Student: Which surface of the target does this binder cover?

Tutor: Mostly β-strands rich in valine and threonine, along with a neighbouring loop. The target is a Streptomyces nitroimidazole reductase NimA-like FMN-containing flavoprotein, and the design is a 68-residue helical minibinder. Every structure here is modelled, and every verdict on binding is a prediction from those models, not a measurement.

Student: The target sequence is: MYPNDGFRELERQECLRLLAQVPVGRIVHTRQALPAVLPVNFSLDSDGAVLLCTSAASELARAVDGTVVAFEVDEVDAVTHSGWSVVVTGAATVVRDPDEHERLTRTGPRSWAPSPEEVFVRIEPELITGRELVGGRSLYGVRLSP

The starting binder is: MNFNELQQEFVSHLLYAGKLPLTPAEKREVDRIMNEFVAAAKRGDDRAAEEALRRLRSVLDRIEASRQ

A model of the two together, with the target as the first chain:
Amino acid sequence: MYPNDGFRELERQECLRLLAQVPVGRIVHTRQALPAVLPVNFSLDSDGAVLLCTSAASELARAVDGTVVAFEVDEVDAVTHSGWSVVVTGAATVVRDPDEHERLTRTGPRSWAPSPEEVFVRIEPELITGRELVGGRSLYGVRLSP
Amino acid sequence: MNFNELQQEFVSHLLYAGKLPLTPAEKREVDRIMNEFVAAAKRGDDRAAEEALRRLRSVLDRIEASRQ
Repeated sequence: MYPNDGFRELERQECLRLLAQVPVGRIVHTRQALPAVLPVNFSLDSDGAVLLCTSAASELARAVDGTVVAFEVDEVDAVTHSGWSVVVTGAATVVRDPDEHERLTRTGPRSWAPSPEEVFVRIEPELITGRELVGGRSLYGVRLSP
Repeated sequence: MNFNELQQEFVSHLLYAGKLPLTPAEKREVDRIMNEFVAAAKRGDDRAAEEALRRLRSVLDRIEASRQ
């Protein structure tokens, strides 16, 4: 067993539960000429898919549609030095079904920069990994009060 | 490689690909290999997933070298 750097690997269901608690993540995708790591609001659909809202004119929707992306979410408590990170990998697609688009307009995530033509991107949770920083290993005071 | 390591390496390759000016044909080749990785990892075929990662890195290295 390799040394534990204060991390515990998380199971899929734990990852899904944590994803549901945080409204912002980072999408990682291929983009011509520039690295593309972008913070975005997201929500989970009922089947565990990651949902983003962006502008129809935006380069993001065009760049990710039909491609594999990674999506990272984390939360760290600076006082307890505990937290977690979850990465979802899977195919991203722009939602084209009008009924699905209308449903997401009512119940889905909101863009930080509203525009007259919003589109939704769906990322399938094909691969999920997660790590939890448990705080405190053999360090004084690192295992801060629960 | 375990599952977490496979996914972390894949993300590293996404970032590498994002730094390269890929032609449409190069992007299609990269996308194909990325899909092969995801499919293999999803079915638990670690050997196929590792092979896909090696091919992905090899393709990206060739593209980078061709810019010299």

Each step builds on the best design so far, the reference, and is compared with it. What does the binder edit Asn35Asp do?

Tutor: Predicted affinity stays about level, so the reference stands. Either side chain on helix 2 only grazes target Val68, which may explain why the charge matters little.

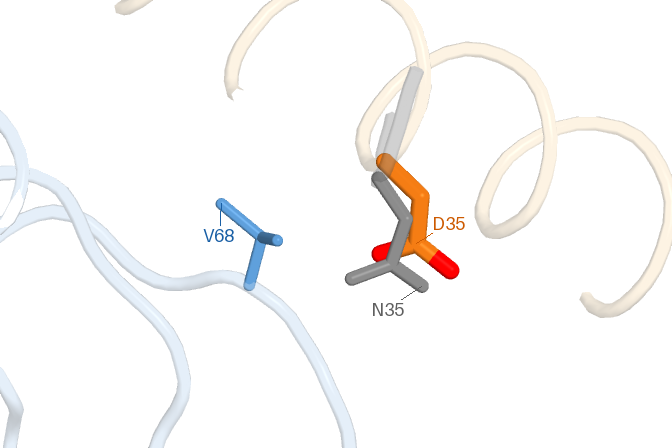
Asn35Asp beside target Val68, with the old side chain gray, the new one orange and the target blue. Throughout, dashed lines are the polar contacts of just the one model drawn; the description keeps to bonds found in a majority of the models.

Student: And Val38Asn?

Tutor: It scores below the reference and is dropped. Val38, on helix 2, rests against target Val68 and Glu126. The variant has no reliable pose, but a polar amide plausibly suits that packing less well.

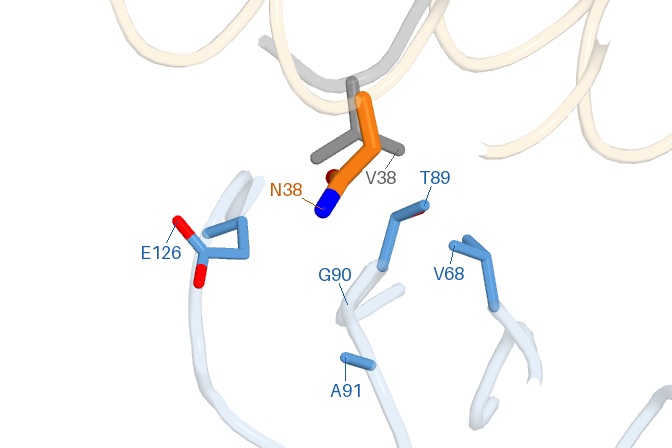
Val38Asn with target Val68, Thr89 and Glu126.

Student: What about Gln8Tyr, on helix 1?

Tutor: It performs much the same in silico and is not kept. Glutamine skims target Arg131, while tyrosine lies against Val87, Thr129 and Arg131. Binder Asn4 gains a hydrogen bond to target Thr129 as binder Phe3 loses its packing there, so the changes may cancel.

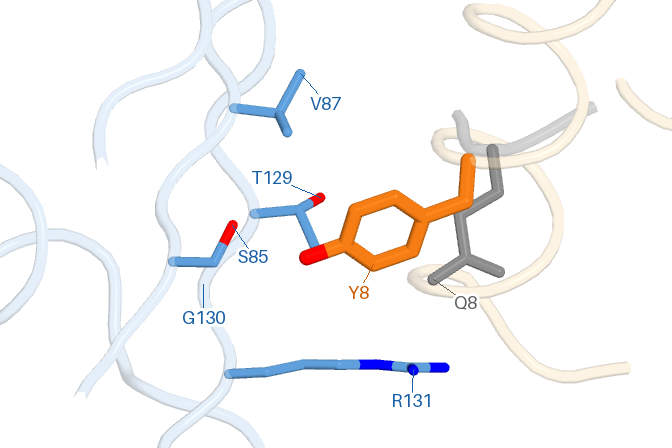
Gln8Tyr with target Val87, Thr129 and Arg131.

Student: Ala17Val + Pro21Ala + Asn35Met?

Tutor: Predicted affinity decreases, so none is retained. In the reference, Ala17 on helix 1 sits against target Thr30, while loop residue Pro21 and Asn35 only brush target Gln32 and Val68. Valine might crowd Thr30, but the pose is uncertain and the edits cannot be separated.

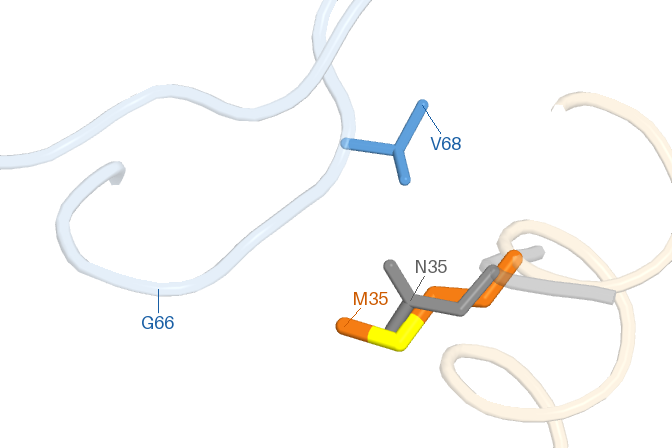
Asn35Met with target Gly66 and Val68.

Student: How does Asn2Glu + Leu15Phe + Ala17Gly fare?

Tutor: It is expected to be a weaker binder and is discarded. The original Asn2, just before helix 1, lies near target Glu9, and Leu15 meets target Val28. Without a dependable pose, charge repulsion, an oversized ring and a helix loosened by glycine are all just possibilities.

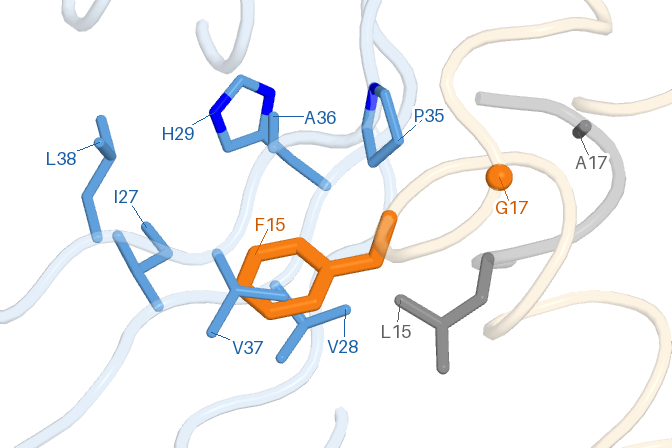
Leu15Phe + Ala17Gly laid onto the earlier design's pose, with target Val28, Ala36 and Val37.

Student: Gly18Trp?

Tutor: It scores about level, and glycine stays. From helix 1, tryptophan spreads over the target loop between Thr30 and Ala36, hydrogen-bonding to the backbone of Arg31 and Leu34, where glycine hardly reaches. Binder Phe3 and Asn4 lose contacts, however, perhaps offsetting that gain.

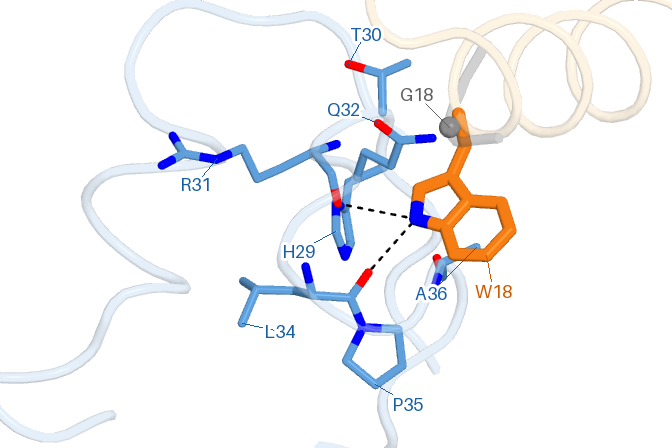
Gly18Trp with target Thr30, Arg31, Leu34 and Ala36.

Student: What happens with Gln7Trp?

Tutor: It is predicted to bind more weakly, so glutamine remains. Gln7, on helix 1, hydrogen-bonds to the target's Val87 and Thr129 backbone and its Thr89 and Thr129 side chains. The variant cannot be placed with confidence, but an indole probably cannot replace an amide that both donates and accepts hydrogen bonds.

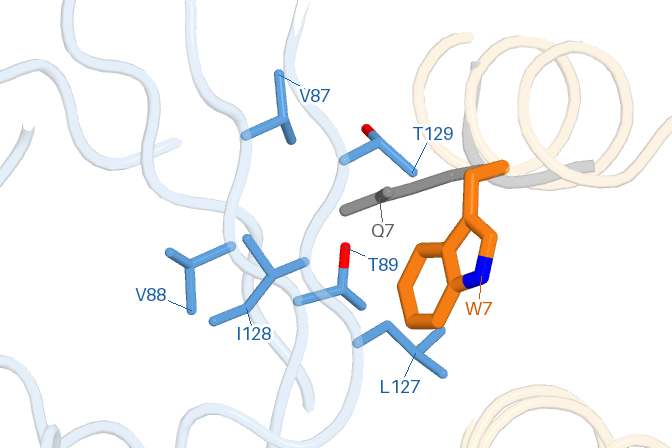
Gln7Trp laid onto the earlier design's pose, with target Val87, Thr89 and Thr129.

Student: Lys27His, on helix 2?

Tutor: Predicted affinity increases sharply, making this the reference. Lysine grazes target Thr30 and Thr67, and histidine grazes only Thr30, so the contacts do not explain the gain.

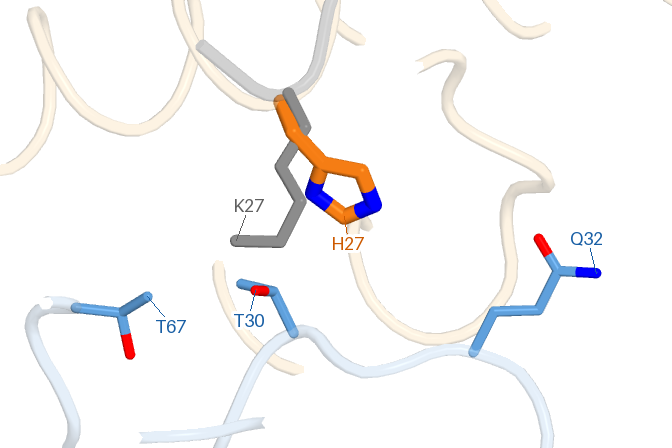
Lys27His with target Thr30, Gln32 and Thr67.

Student: And Asn4Tyr + Ala17Asp?

Tutor: The pair scores far below the reference and is dropped. Asn4, early in helix 1, lies against target Glu9, Thr129 and Arg131, and Ala17 against target Thr30. Burying a charge at position 17 could be costly, but there is no trustworthy pose and neither edit is isolated.

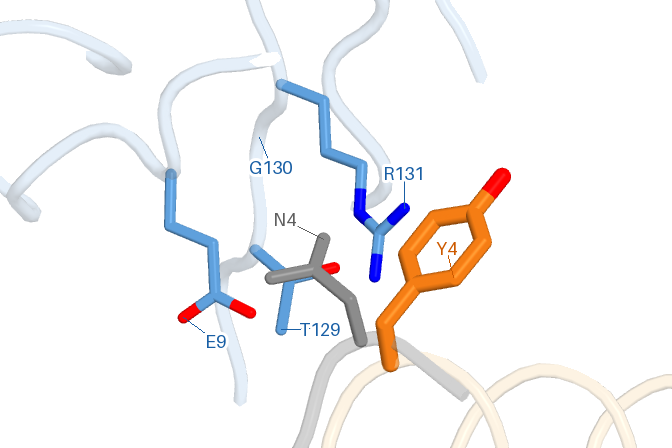
Asn4Tyr with target Glu9, Thr129 and Arg131.

Student: Gln7Met + Pro21Gln + Val38Thr?

Tutor: It underperforms badly in silico, leaving the reference unchanged. Methionine cannot reproduce Gln7's hydrogen bonds, and threonine brings a hydroxyl to where Val38 meets target Val68, Glu126 and Leu127. Either could hurt, as could losing the loop proline; the pose is too uncertain to say.

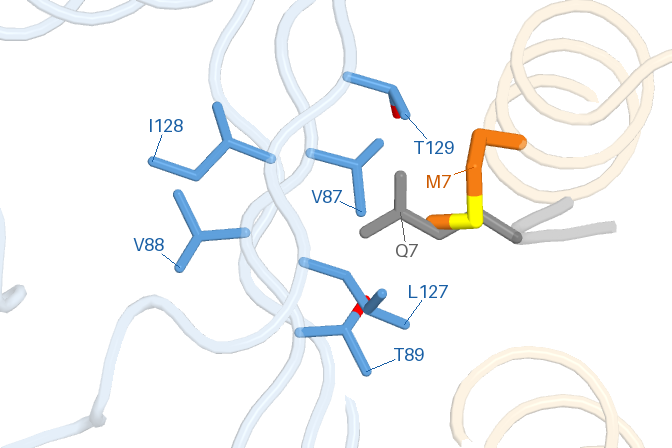
Gln7Met with target Val87, Thr89 and Thr129.

Student: What does Leu14Met do?

Tutor: It is predicted to bind more tightly and becomes the reference. Leucine, on helix 1, contacts target Val28, Val69 and Ala70. Methionine keeps both valines and trades Ala70 for Thr30, suggesting that a flexible, unbranched chain fits this largely nonpolar patch better.

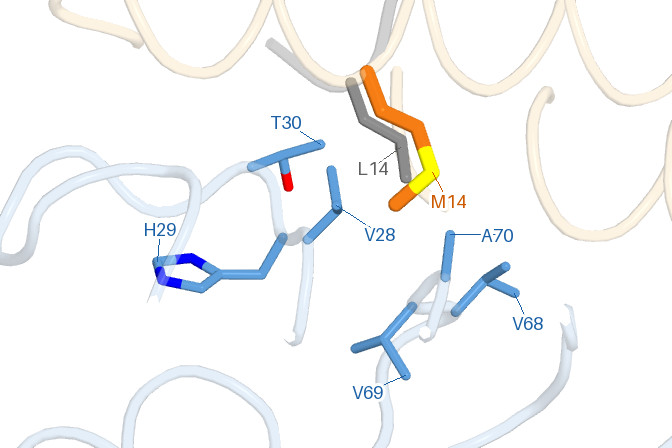
Leu14Met with target Val28, Thr30, Val69 and Ala70.

Student: Glu5Arg, on the same helix?

Tutor: Predicted affinity decreases, so glutamate stays. It scarcely reaches target Pro3, and arginine finds no lasting partner. The cost may be indirect: despite gains elsewhere, binder Phe3, Asn4 and Val38 lose interactions with target Thr129, Glu9 and Leu127, respectively.

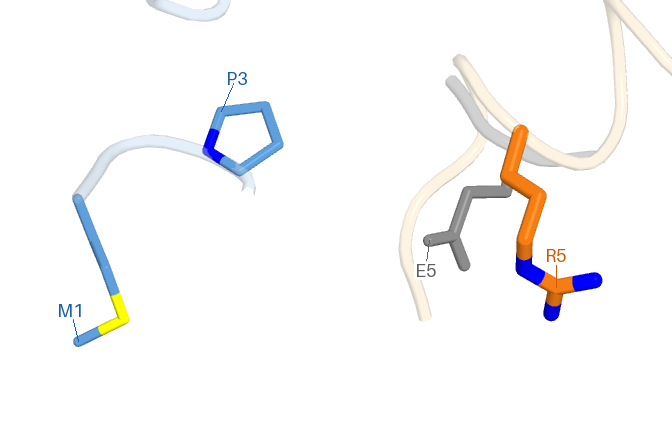
Glu5Arg with target Met1 and Pro3.

Student: How about Asp31Glu + Asn35Glu, both on helix 2?

Tutor: This is expected to be a much weaker binder and is set aside. Glu31 gains packing against target Thr67 and a hydrogen bond to the target's Val68 backbone, while Glu35 remains peripheral. Those contacts do not account for the loss, though neighbouring negative charges might contribute.

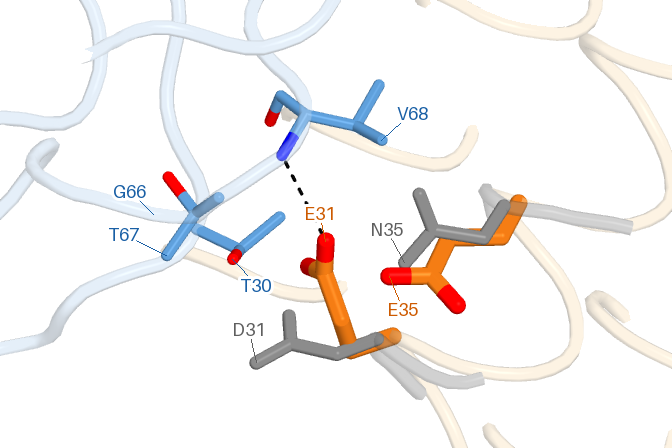
Asp31Glu + Asn35Glu with target Thr67 and Val68.

Student: Asn4Tyr + Gly18Ala?

Tutor: It outperforms the reference in silico, and both edits carry forward. Tyr4 gives up asparagine's hydrogen bond to target Glu9 for one to target Arg131. Ala18 settles against target Thr30 and Ala36 and may steady the helix. Neither earns sole credit, but Tyr4's presence here casts suspicion on Ala17Asp in the earlier pair.

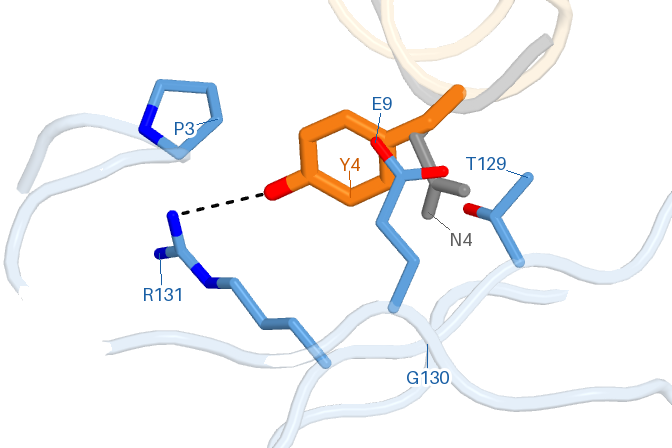
Asn4Tyr with target Pro3, Glu9, Thr129 and Arg131.

Student: What follows from Phe10Leu + His27Asn + Met34Gln?

Tutor: A large decrease in predicted affinity, so all are rejected. Phe10, on helix 1, covers target Val68 and Thr89, whereas leucine just skims Thr89. On helix 2, Gln34 keeps target Val68 but loses Thr30, and either residue at 27 contacts target Arg31. Binder Gln7 also loses a hydrogen bond to the target backbone. Thinner hydrophobic packing is a plausible cause.

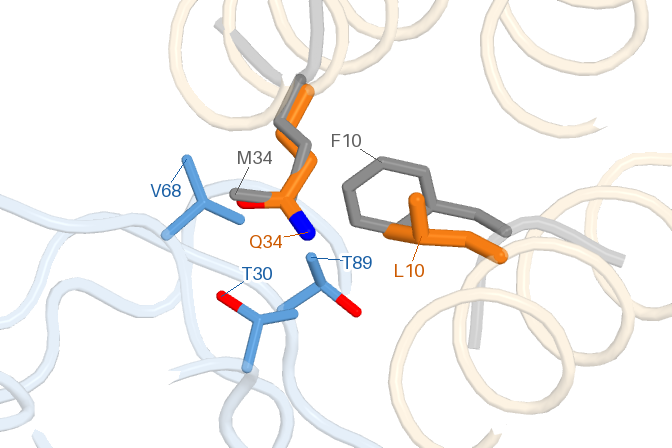
Phe10Leu + Met34Gln with target Thr30, Val68 and Thr89.

Student: Phe3Leu + Leu15Arg + Asp31Asn?

Tutor: It scores above the reference and replaces it. Leu3, at the start of helix 1, keeps target Thr129 but loses Leu127. Arg15 exchanges packing against target Val28 for a salt bridge with target Glu72. Asn31 gives up aspartate's salt bridge with target Arg31, hydrogen-bonding instead to the target backbone at Gly66 and Val68. Binder Lys19 and His27 also gain hydrogen bonds to the target loop. The new polar contacts may help, though no edit is isolated.

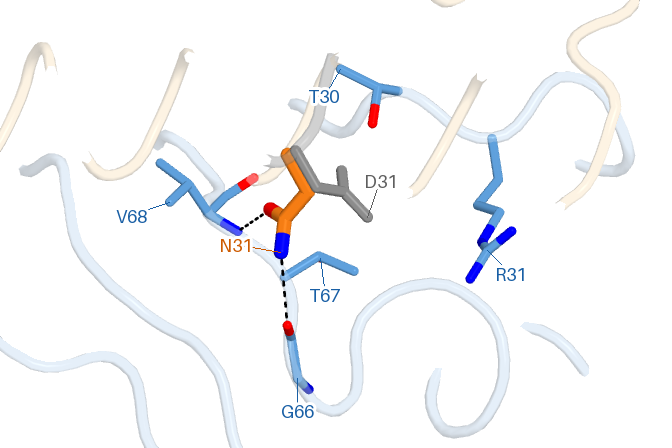
Asp31Asn with target Arg31, Gly66, Thr67 and Val68.

Student: And Gln7Phe?

Tutor: It is predicted to bind far more weakly and is not kept. The ring lies against target Val87, Thr89 and Leu127 but makes none of glutamine's hydrogen bonds. As with tryptophan, hydrophobic bulk seems a poor substitute for them.

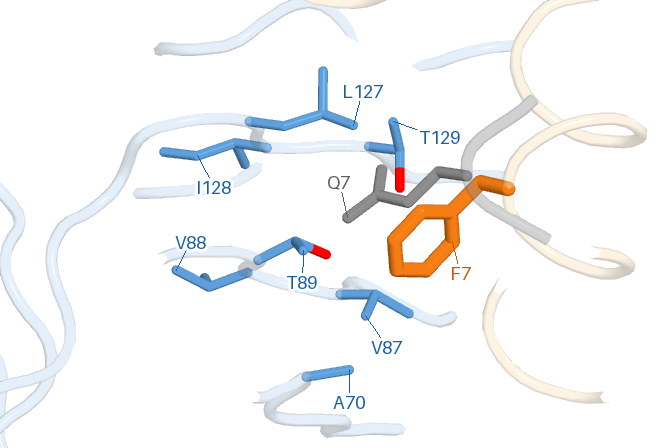
Gln7Phe with target Val87, Thr89, Leu127 and Thr129.

Student: Tyr4Gln?

Tutor: Predicted affinity is essentially unchanged, so tyrosine stays. Glutamine loses target Glu9 but still meets Thr129 and Arg131, suggesting that the ring is not essential.

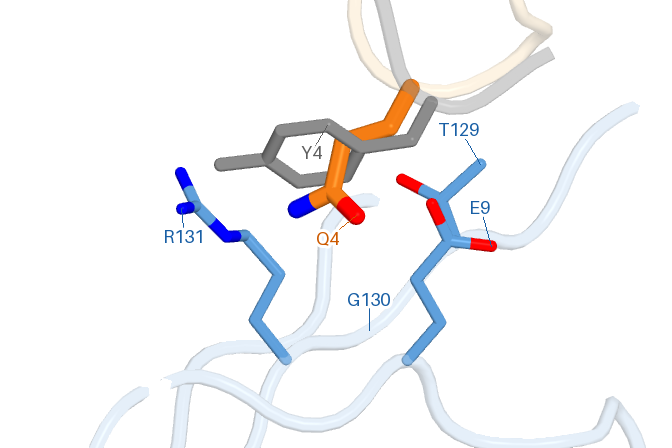
Tyr4Gln with target Glu9, Thr129 and Arg131.

Student: Which design comes out best overall?

Tutor: The one carrying Phe3Leu + Asn4Tyr + Leu14Met + Leu15Arg + Gly18Ala + Lys27His + Asp31Asn. It scores far above the start, and its interface is modelled with confidence.

Its sequence is: MNLYELQQEFVSHMRYAAKLPLTPAEHREVNRIMNEFVAAAKRGDDRAAEEALRRLRSVLDRIEASRQ

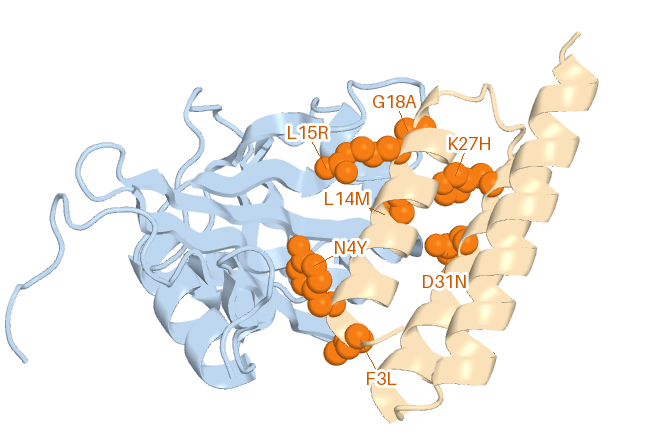
The final complex, with the target pale blue, the binder pale orange and side chains that differ from the start as orange spheres.

Student: So what does this target want from a binder?

Tutor: The predictions favor glutamine at binder position 7, hydrogen-bonded to target Val87, Thr89 and Thr129. Around it they favor nonpolar packing: Met14 on target Val28 and Val69, Phe10 and Met34 on target Val68, and Val38 beside target Leu127. Histidine is strongly preferred to lysine at 27, for unclear reasons. With less certainty, since the edits come in groups, they favor alanines at 17 and 18, Arg15 facing target Glu72, and Asn31 against the target backbone. Position 4 accepts tyrosine or glutamine.

They disfavor hydrophobic replacements for Gln7, polar residues at 38, arginine at 5 and paired glutamates at 31 and 35. Extra contact alone, as from large rings at 8 or 18, brings no predicted gain.